Designing a nanobody against an archaeal DUF4258 protein

The starting design is a nanobody that sits against a helix and neighbouring strands of its target, a DUF4258 domain-containing protein from Archaea. Nobody has made or assayed these binders, and every structure and outcome is computed.

Target: MQCEFQPSKHAKSQMVLRGISKREVLDCILKGAKRLQGKKVIGIFGKLEVVFWKRPCHYYIITTYWR

Starting design: DVQLVESGGGLVQPGGSLRLSCAYSGSTSSIFWIDWYRQAPGKERELVAGIPSSVYSSADSTNYADSVKGRFTISRDSAKNTVYLQMNSLKPEDTAVYYCNANQLRGLSIYHYWGQGTQVTVSS

A model of the two together, with the target as the first chain:
Amino acid sequence: MQCEFQPSKHAKSQMVLRGISKREVLDCILKGAKRLQGKKVIGIFGKLEVVFWKRPCHYYIITTYWR
Amino acid sequence: DVQLVESGGGLVQPGGSLRLSCAYSGSTSSIFWIDWYRQAPGKERELVAGIPSSVYSSADSTNYADSVKGRFTISRDSAKNTVYLQMNSLKPEDTAVYYCNANQLRGLSIYHYWGQGTQVTVSS
């Protein structure tokens, strides 16, 4: 079953402002080291950080930025 | 596609232990997260524990439902394509069908796969 990938309004703006592609966010989720902070997941791959909620078949991107 | 097979369920007394296995096969190279869920009769399927399959994953990156923290441990053996759920100090309220669920990235889309489940019964 294909799952929902949903950047927040804030995350979409940060992706444009900082030149971050959907591919780079997904690569961070796939390959990055992942840590929990409360209900949030922090993914880090290279210099990219992605903050997201992982729910059943729903990936909500809260923010992303270059470290 | 990805296939998931759960095993290790059974009947156990309160206070006992079980270890569940989730073997995954098929096109598995981009599986990045595996969860255990459970569903008791008449209840919604609920998350029990989850583990990322990234290079940097650790025990600190795993998550657990509050009701199982300190009693259940999720782990993986990437060489065997298997994720485990060690269940200790089992209680009657842990009685459920346990399912594993794999999350896979294919192209720019995330896909979700379920196993058929394994029954765990905790009873005197």

Numbering is sequential along each chain rather than by an antibody convention. In the binder's CDR3, L105 and L108 lie against target L26, while I110 and H112 form backbone hydrogen bonds with target C3 and M1. From CDR1, F32 covers target I29, L30 and Y59, W33 rests on target K34, V41 and K54, and D35 forms a salt bridge with that K54. Each design is built from and compared with the best so far, the incumbent.

Design 1. F32H, L105F and G107A together are predicted to be strongly affinity-reducing. In CDR1, H32 keeps target L30 but gives up I29 and Y59. In CDR3, F105 touches the same leucines as L105, and A107 has no stable contact. The binder shifts, and W33 leaves target V41 and K54. Thinner hydrophobic packing may contribute, though no substitution is isolated.

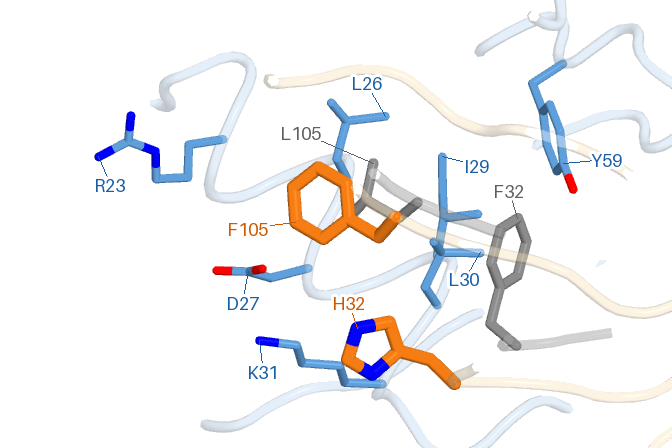
L105F and F32H near target L26, I29, L30 and Y59, with old side chains gray, new ones orange and target residues blue. Here and below, any dashes link polar atoms that lie close in one sampled model; only those that persist from model to model count as bonds in the text.

Design 2. Against the incumbent, S58G with H112E is predicted to give a better binder. CDR2 position 58 has no lasting contact in either form. E112 keeps the backbone bond to target M1 and, as the binder shifts, adds a salt bridge to target K54 and hydrogen bonds to Y59 and the C57 backbone. A carboxylate suits this lysine and its neighbouring donors, making it the likelier cause. Both substitutions carry forward.

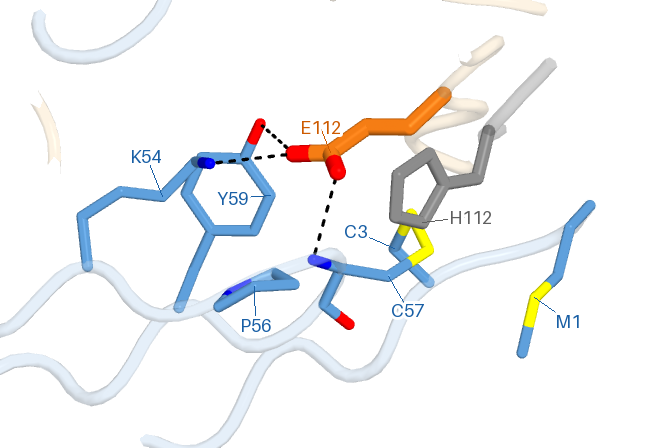
H112E beside target K54, C57 and Y59.

Design 3. Should W33Q be made, recognition of the target is expected to deteriorate sharply. The tryptophan lies against target K34, which glutamine only grazes. A broad ring can cover the aliphatic stem of a lysine, and a small polar amide is probably a poor substitute.

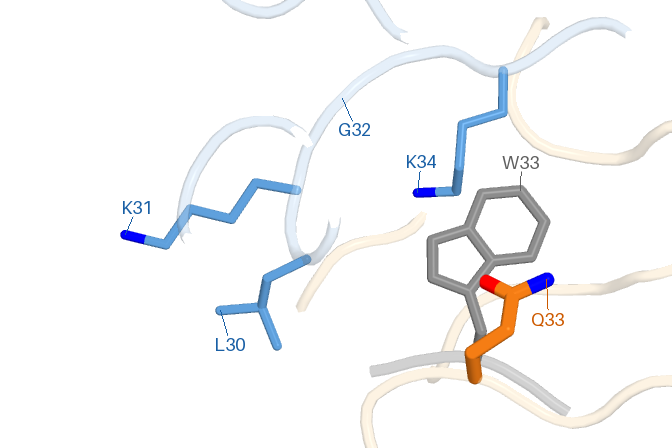
W33Q beside target K34.

Design 4. Per the model, I110F, Y111R and E112W probably lower affinity greatly. They replace the CDR3 stretch that packs on target M1, Q2, C3, F5, L26 and L30 and pairs with K54. No reliable binding position emerges, so the new contacts are unknown. Crowding and the missing carboxylate are plausible causes.

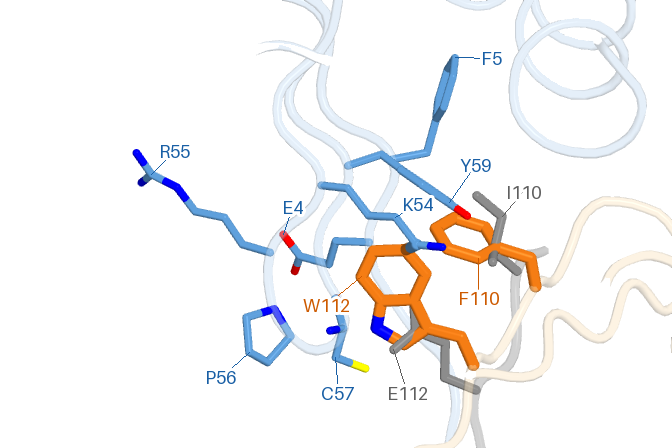
I110F and E112W with target F5, K54, C57 and Y59.

Design 5. What N101W does to predicted binding is weaken it. This CDR3 asparagine only brushes target K54, and tryptophan does little more with K54 and Y59. Meanwhile, binder framework residues Y37, R45 and L47 lose contacts with target K54, P56 and L36, respectively. The ring seems to disturb its surroundings without earning packing of its own.

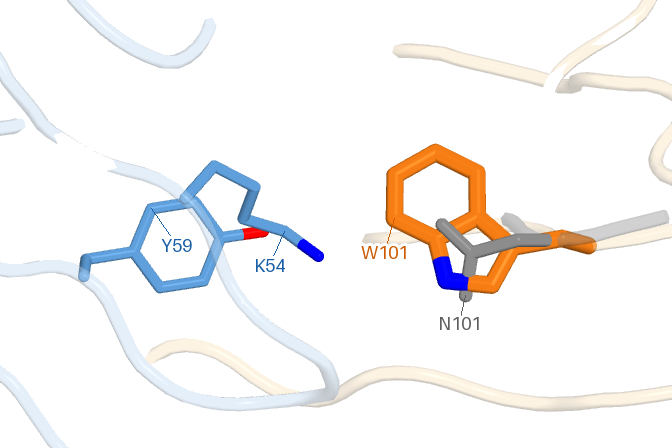
N101W near target K54 and Y59.

Design 6. S109L, Y111T and E112I are predicted to reduce affinity severely. L109 cannot make serine's hydrogen bond to target Q2, and T111 touches only target M1. I112 keeps the backbone bond to M1 but loses the polar links to target K54, C57 and Y59, and the binder moves. Nonpolar side chains appear ill suited to these polar partners.

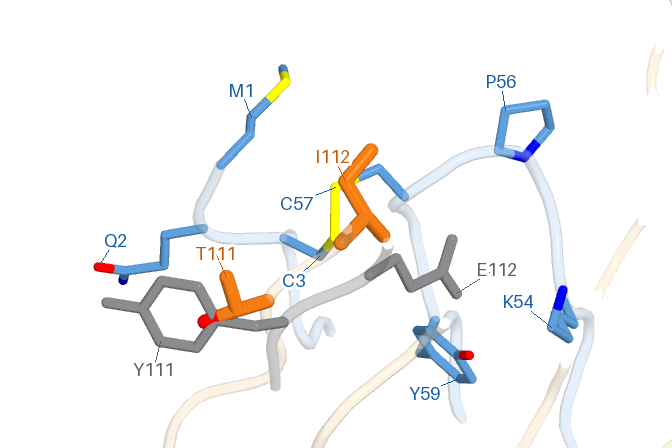
E112I and Y111T with target M1, Q2, K54 and Y59.

Design 7. Against the incumbent, L105Y, L108Y and S109R are predicted to leave a far poorer binder. Y105 keeps its packing and adds a hydrogen bond to target D27. Y108 bonds to target R23 but leaves L26, while R109 still bonds to target Q2. Elsewhere, binder N63 loses its bond to the target K34 backbone. These mixed changes do not explain so large a drop.

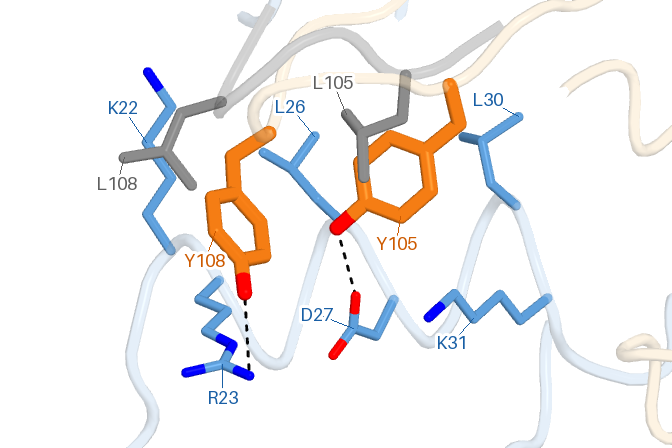
L105Y and L108Y near target R23, L26, D27 and L30.

Design 8. Should Y111I be made, recognition is expected to continue essentially unaltered. Isoleucine packs on target M1 and Q2 as tyrosine does, suggesting that neither the ring nor the hydroxyl is essential. The incumbent keeps Y111.

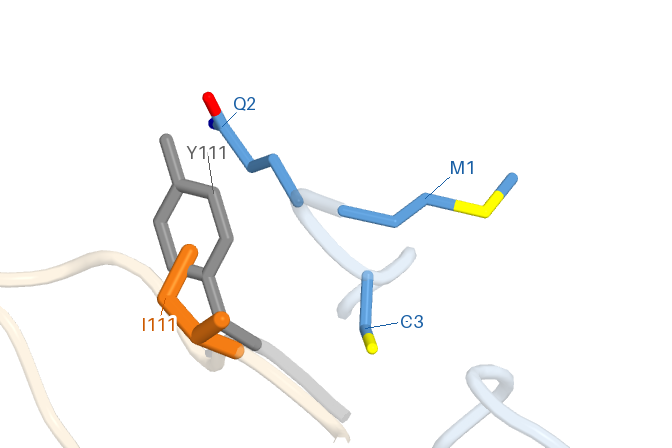
Y111I beside target M1, Q2 and C3.

Design 9. Per the model, W33E probably lowers affinity. Glutamate replaces packing on target K34 with a salt bridge to it. The drop is smaller than with glutamine, so the matching charge may recover part of what the ring provides.

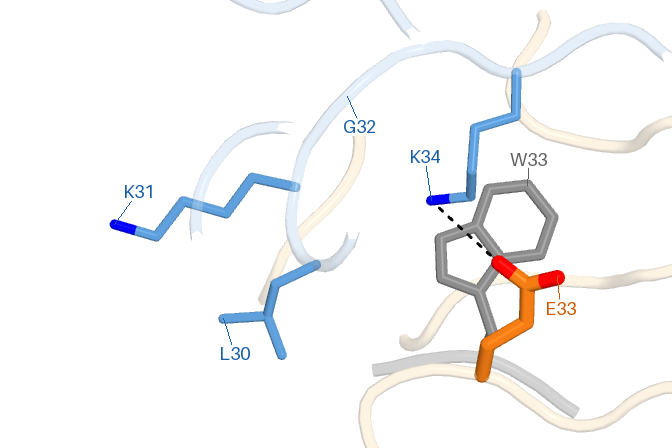
W33E beside target K34.

Design 10. L105W with Y111S is predicted to weaken binding. W105 keeps target L30 but loses L26, and S111 scarcely reaches the target's N-terminus, where tyrosine packs on M1 and Q2. The binder also shifts. Position 105 may now be too large, position 111 too small, or both.

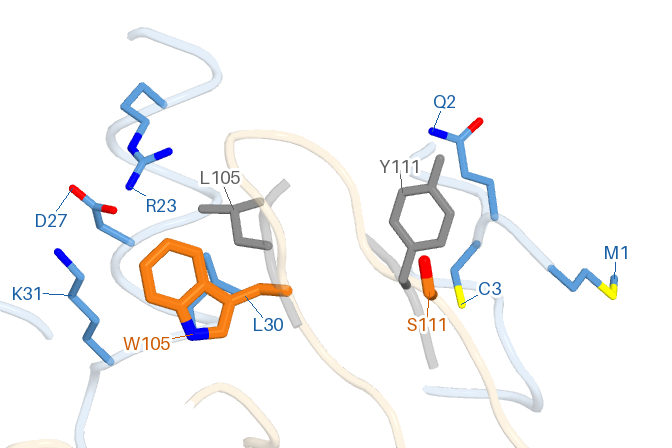
L105W and Y111S with target M1, Q2 and L30.

Design 11. F32Y, I34V and P52T together are predicted to be affinity-enhancing. Y32 keeps target K31 but releases L30, and CDR1 position 34 stays out of contact. In CDR2, where proline now lacks a stable contact, T52 packs on target K31 and hydrogen-bonds to K34. Binder W33 also gains target I29, F52 and K54. The new hydroxyl bond and better-seated ring could both help, and all three substitutions carry forward.

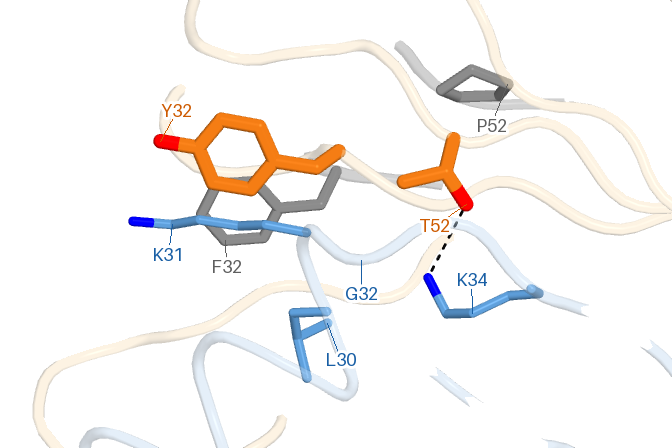
F32Y and P52T near target L30, K31 and K34.

Design 12. Against the incumbent, L108E with S109N is predicted to give a much poorer binder. L108 packs on target R23 and L26, and S109 hydrogen-bonds to target Q2. The variant has no dependable placement, so its contacts cannot be read. Glutamate might seem to suit R23, but it sacrifices the hydrophobic side chain facing L26, a possible cause.

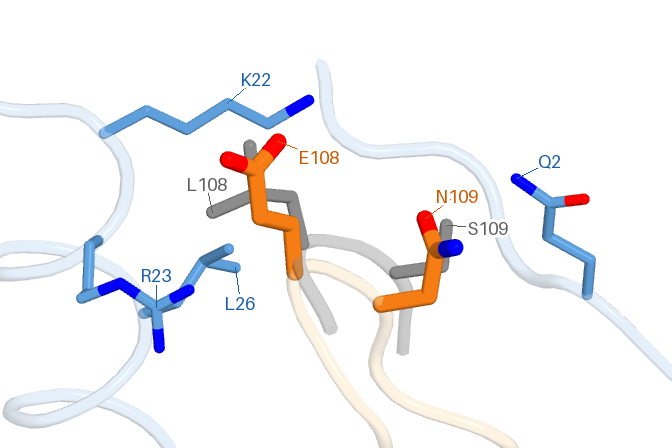
L108E and S109N, overlaid on the incumbent's pose, near target Q2, R23 and L26.

Design 13. Should S30G be made, recognition is expected to improve. Neither residue holds a contact from this CDR1 position. Elsewhere, T52 gains packing and a hydrogen bond at the target G32 backbone, and L105 regains target L30, although E112 loses target M1 and C3. Glycine's flexibility may let the loops settle differently. S30G carries forward.

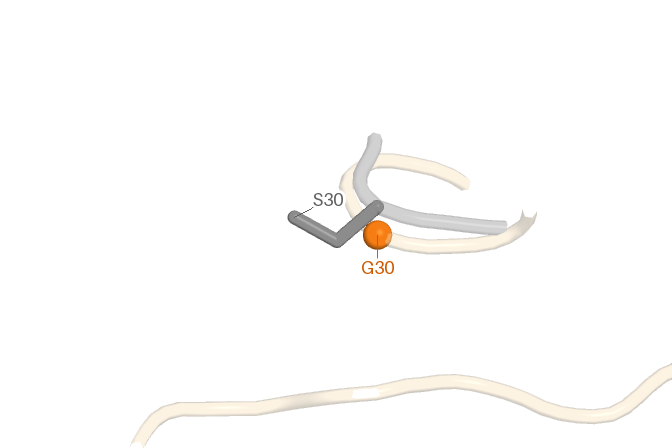
S30G, with no target residue close enough to be drawn.

Design 14. Per the model, W33Y with N101E probably lowers affinity steeply. W33 now spans target I29, L30, K34, F52, K54 and Y59, of which tyrosine keeps only L30, K34 and K54. E101 turns a hydrogen bond to target K54 into a salt bridge. The smaller ring is the likelier culprit, though another acid alongside binder D35 and E112 could also be unfavourable.

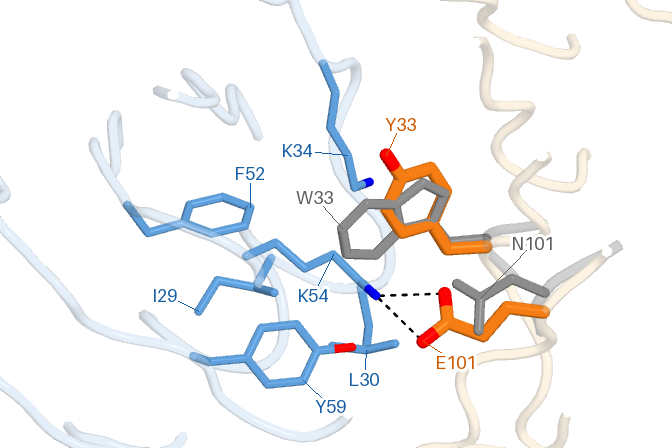
W33Y and N101E among target I29, F52, K54 and Y59.

Design 15. What Y56D, G107L and Y111S do to predicted binding is weaken it. In CDR2, aspartate all but loses tyrosine's packing on target F45. L107 retains the backbone bond to target R23, but S111 again makes only glancing contact, and S109 loses its bond to target Q2. Shrinking two aromatic side chains probably costs useful contact surface.

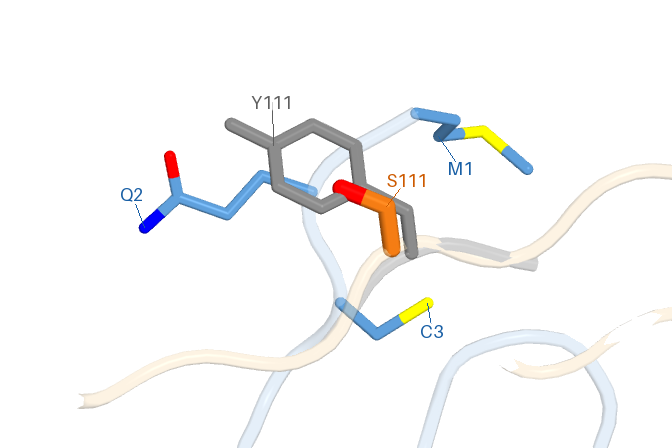
Y111S beside target M1, Q2 and C3.

Design 16. D35Y with L108I is predicted to be affinity-reducing. Y35 trades the salt bridge to target K54 for a hydrogen bond and packing, while I108 keeps target L26 but loses R23. Binder W33 comes off target I29, L30 and Y59. Both the lost charge and the disturbed tryptophan may matter.

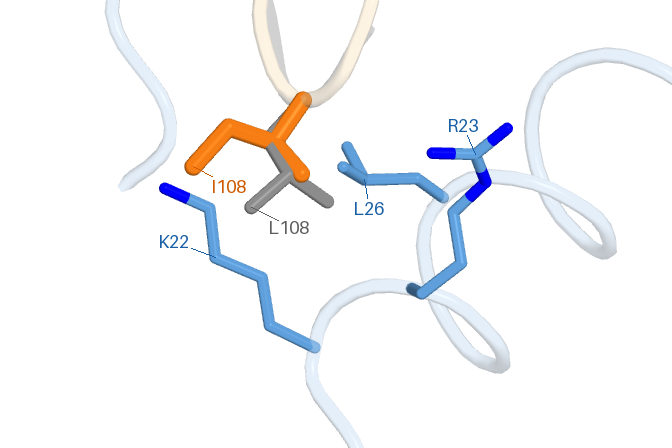
L108I near target K22, R23 and L26.

Design 17. Against the incumbent, T52H with S109T is predicted to leave a far poorer binder. H52 only skims target K34, forfeiting threonine's hydrogen bonds to it and to the G32 backbone. T109 still touches target Q2 but makes no hydrogen bond, despite its hydroxyl. These polar contacts seem to depend on precise side-chain geometry.

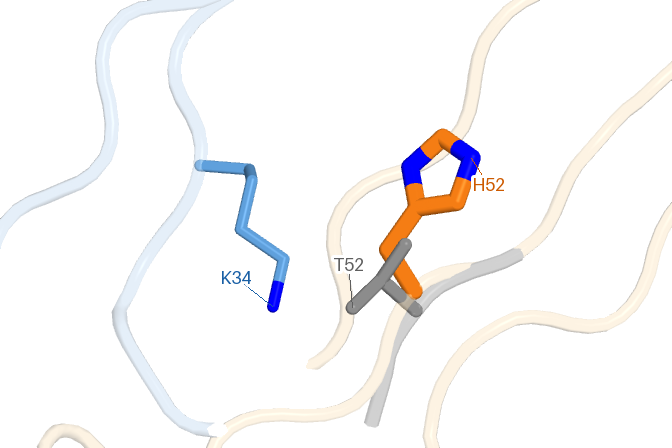
T52H beside target K34, with the incumbent overlaid on the new pose.

The best overall is design 13, carrying S30G, F32Y, I34V, P52T, S58G and H112E. Its interface is modelled with confidence, and it is predicted to bind far better than the starting design.

Final design: DVQLVESGGGLVQPGGSLRLSCAYSGSTSGIYWVDWYRQAPGKERELVAGITSSVYSGADSTNYADSVKGRFTISRDSAKNTVYLQMNSLKPEDTAVYYCNANQLRGLSIYEYWGQGTQVTVSS

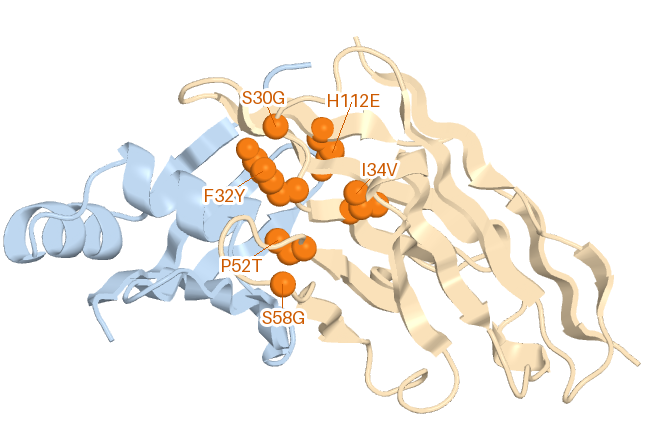
The whole final complex, with the target pale blue, the binder pale orange and side chains that differ from the start as orange spheres.

For this target, the predictions favor a hydrophobic core with well-placed polar partners. Binder position 33 wants tryptophan, reaching target I29, L30, F52 and Y59. Aliphatic L105, L108 and I110 cover target L26 and L30. Target K54 is best met by acidic D35 and E112, with neutral N101 and N103 adding hydrogen bonds. Small hydroxyl side chains suit the edges, with T52 facing target G32 and K34, and S109 facing target Q2. Binder Y56 covers target F45, position 111 accepts tyrosine or isoleucine, and glycine helps indirectly at 30.

The predictions discourage replacing W33, putting aromatic bulk at 101, 105, 108 or 110, shrinking 111 to serine, and removing the acids around target K54. Apart from the results at 33 and 101, these warnings come from combined substitutions and are less certain for any single position.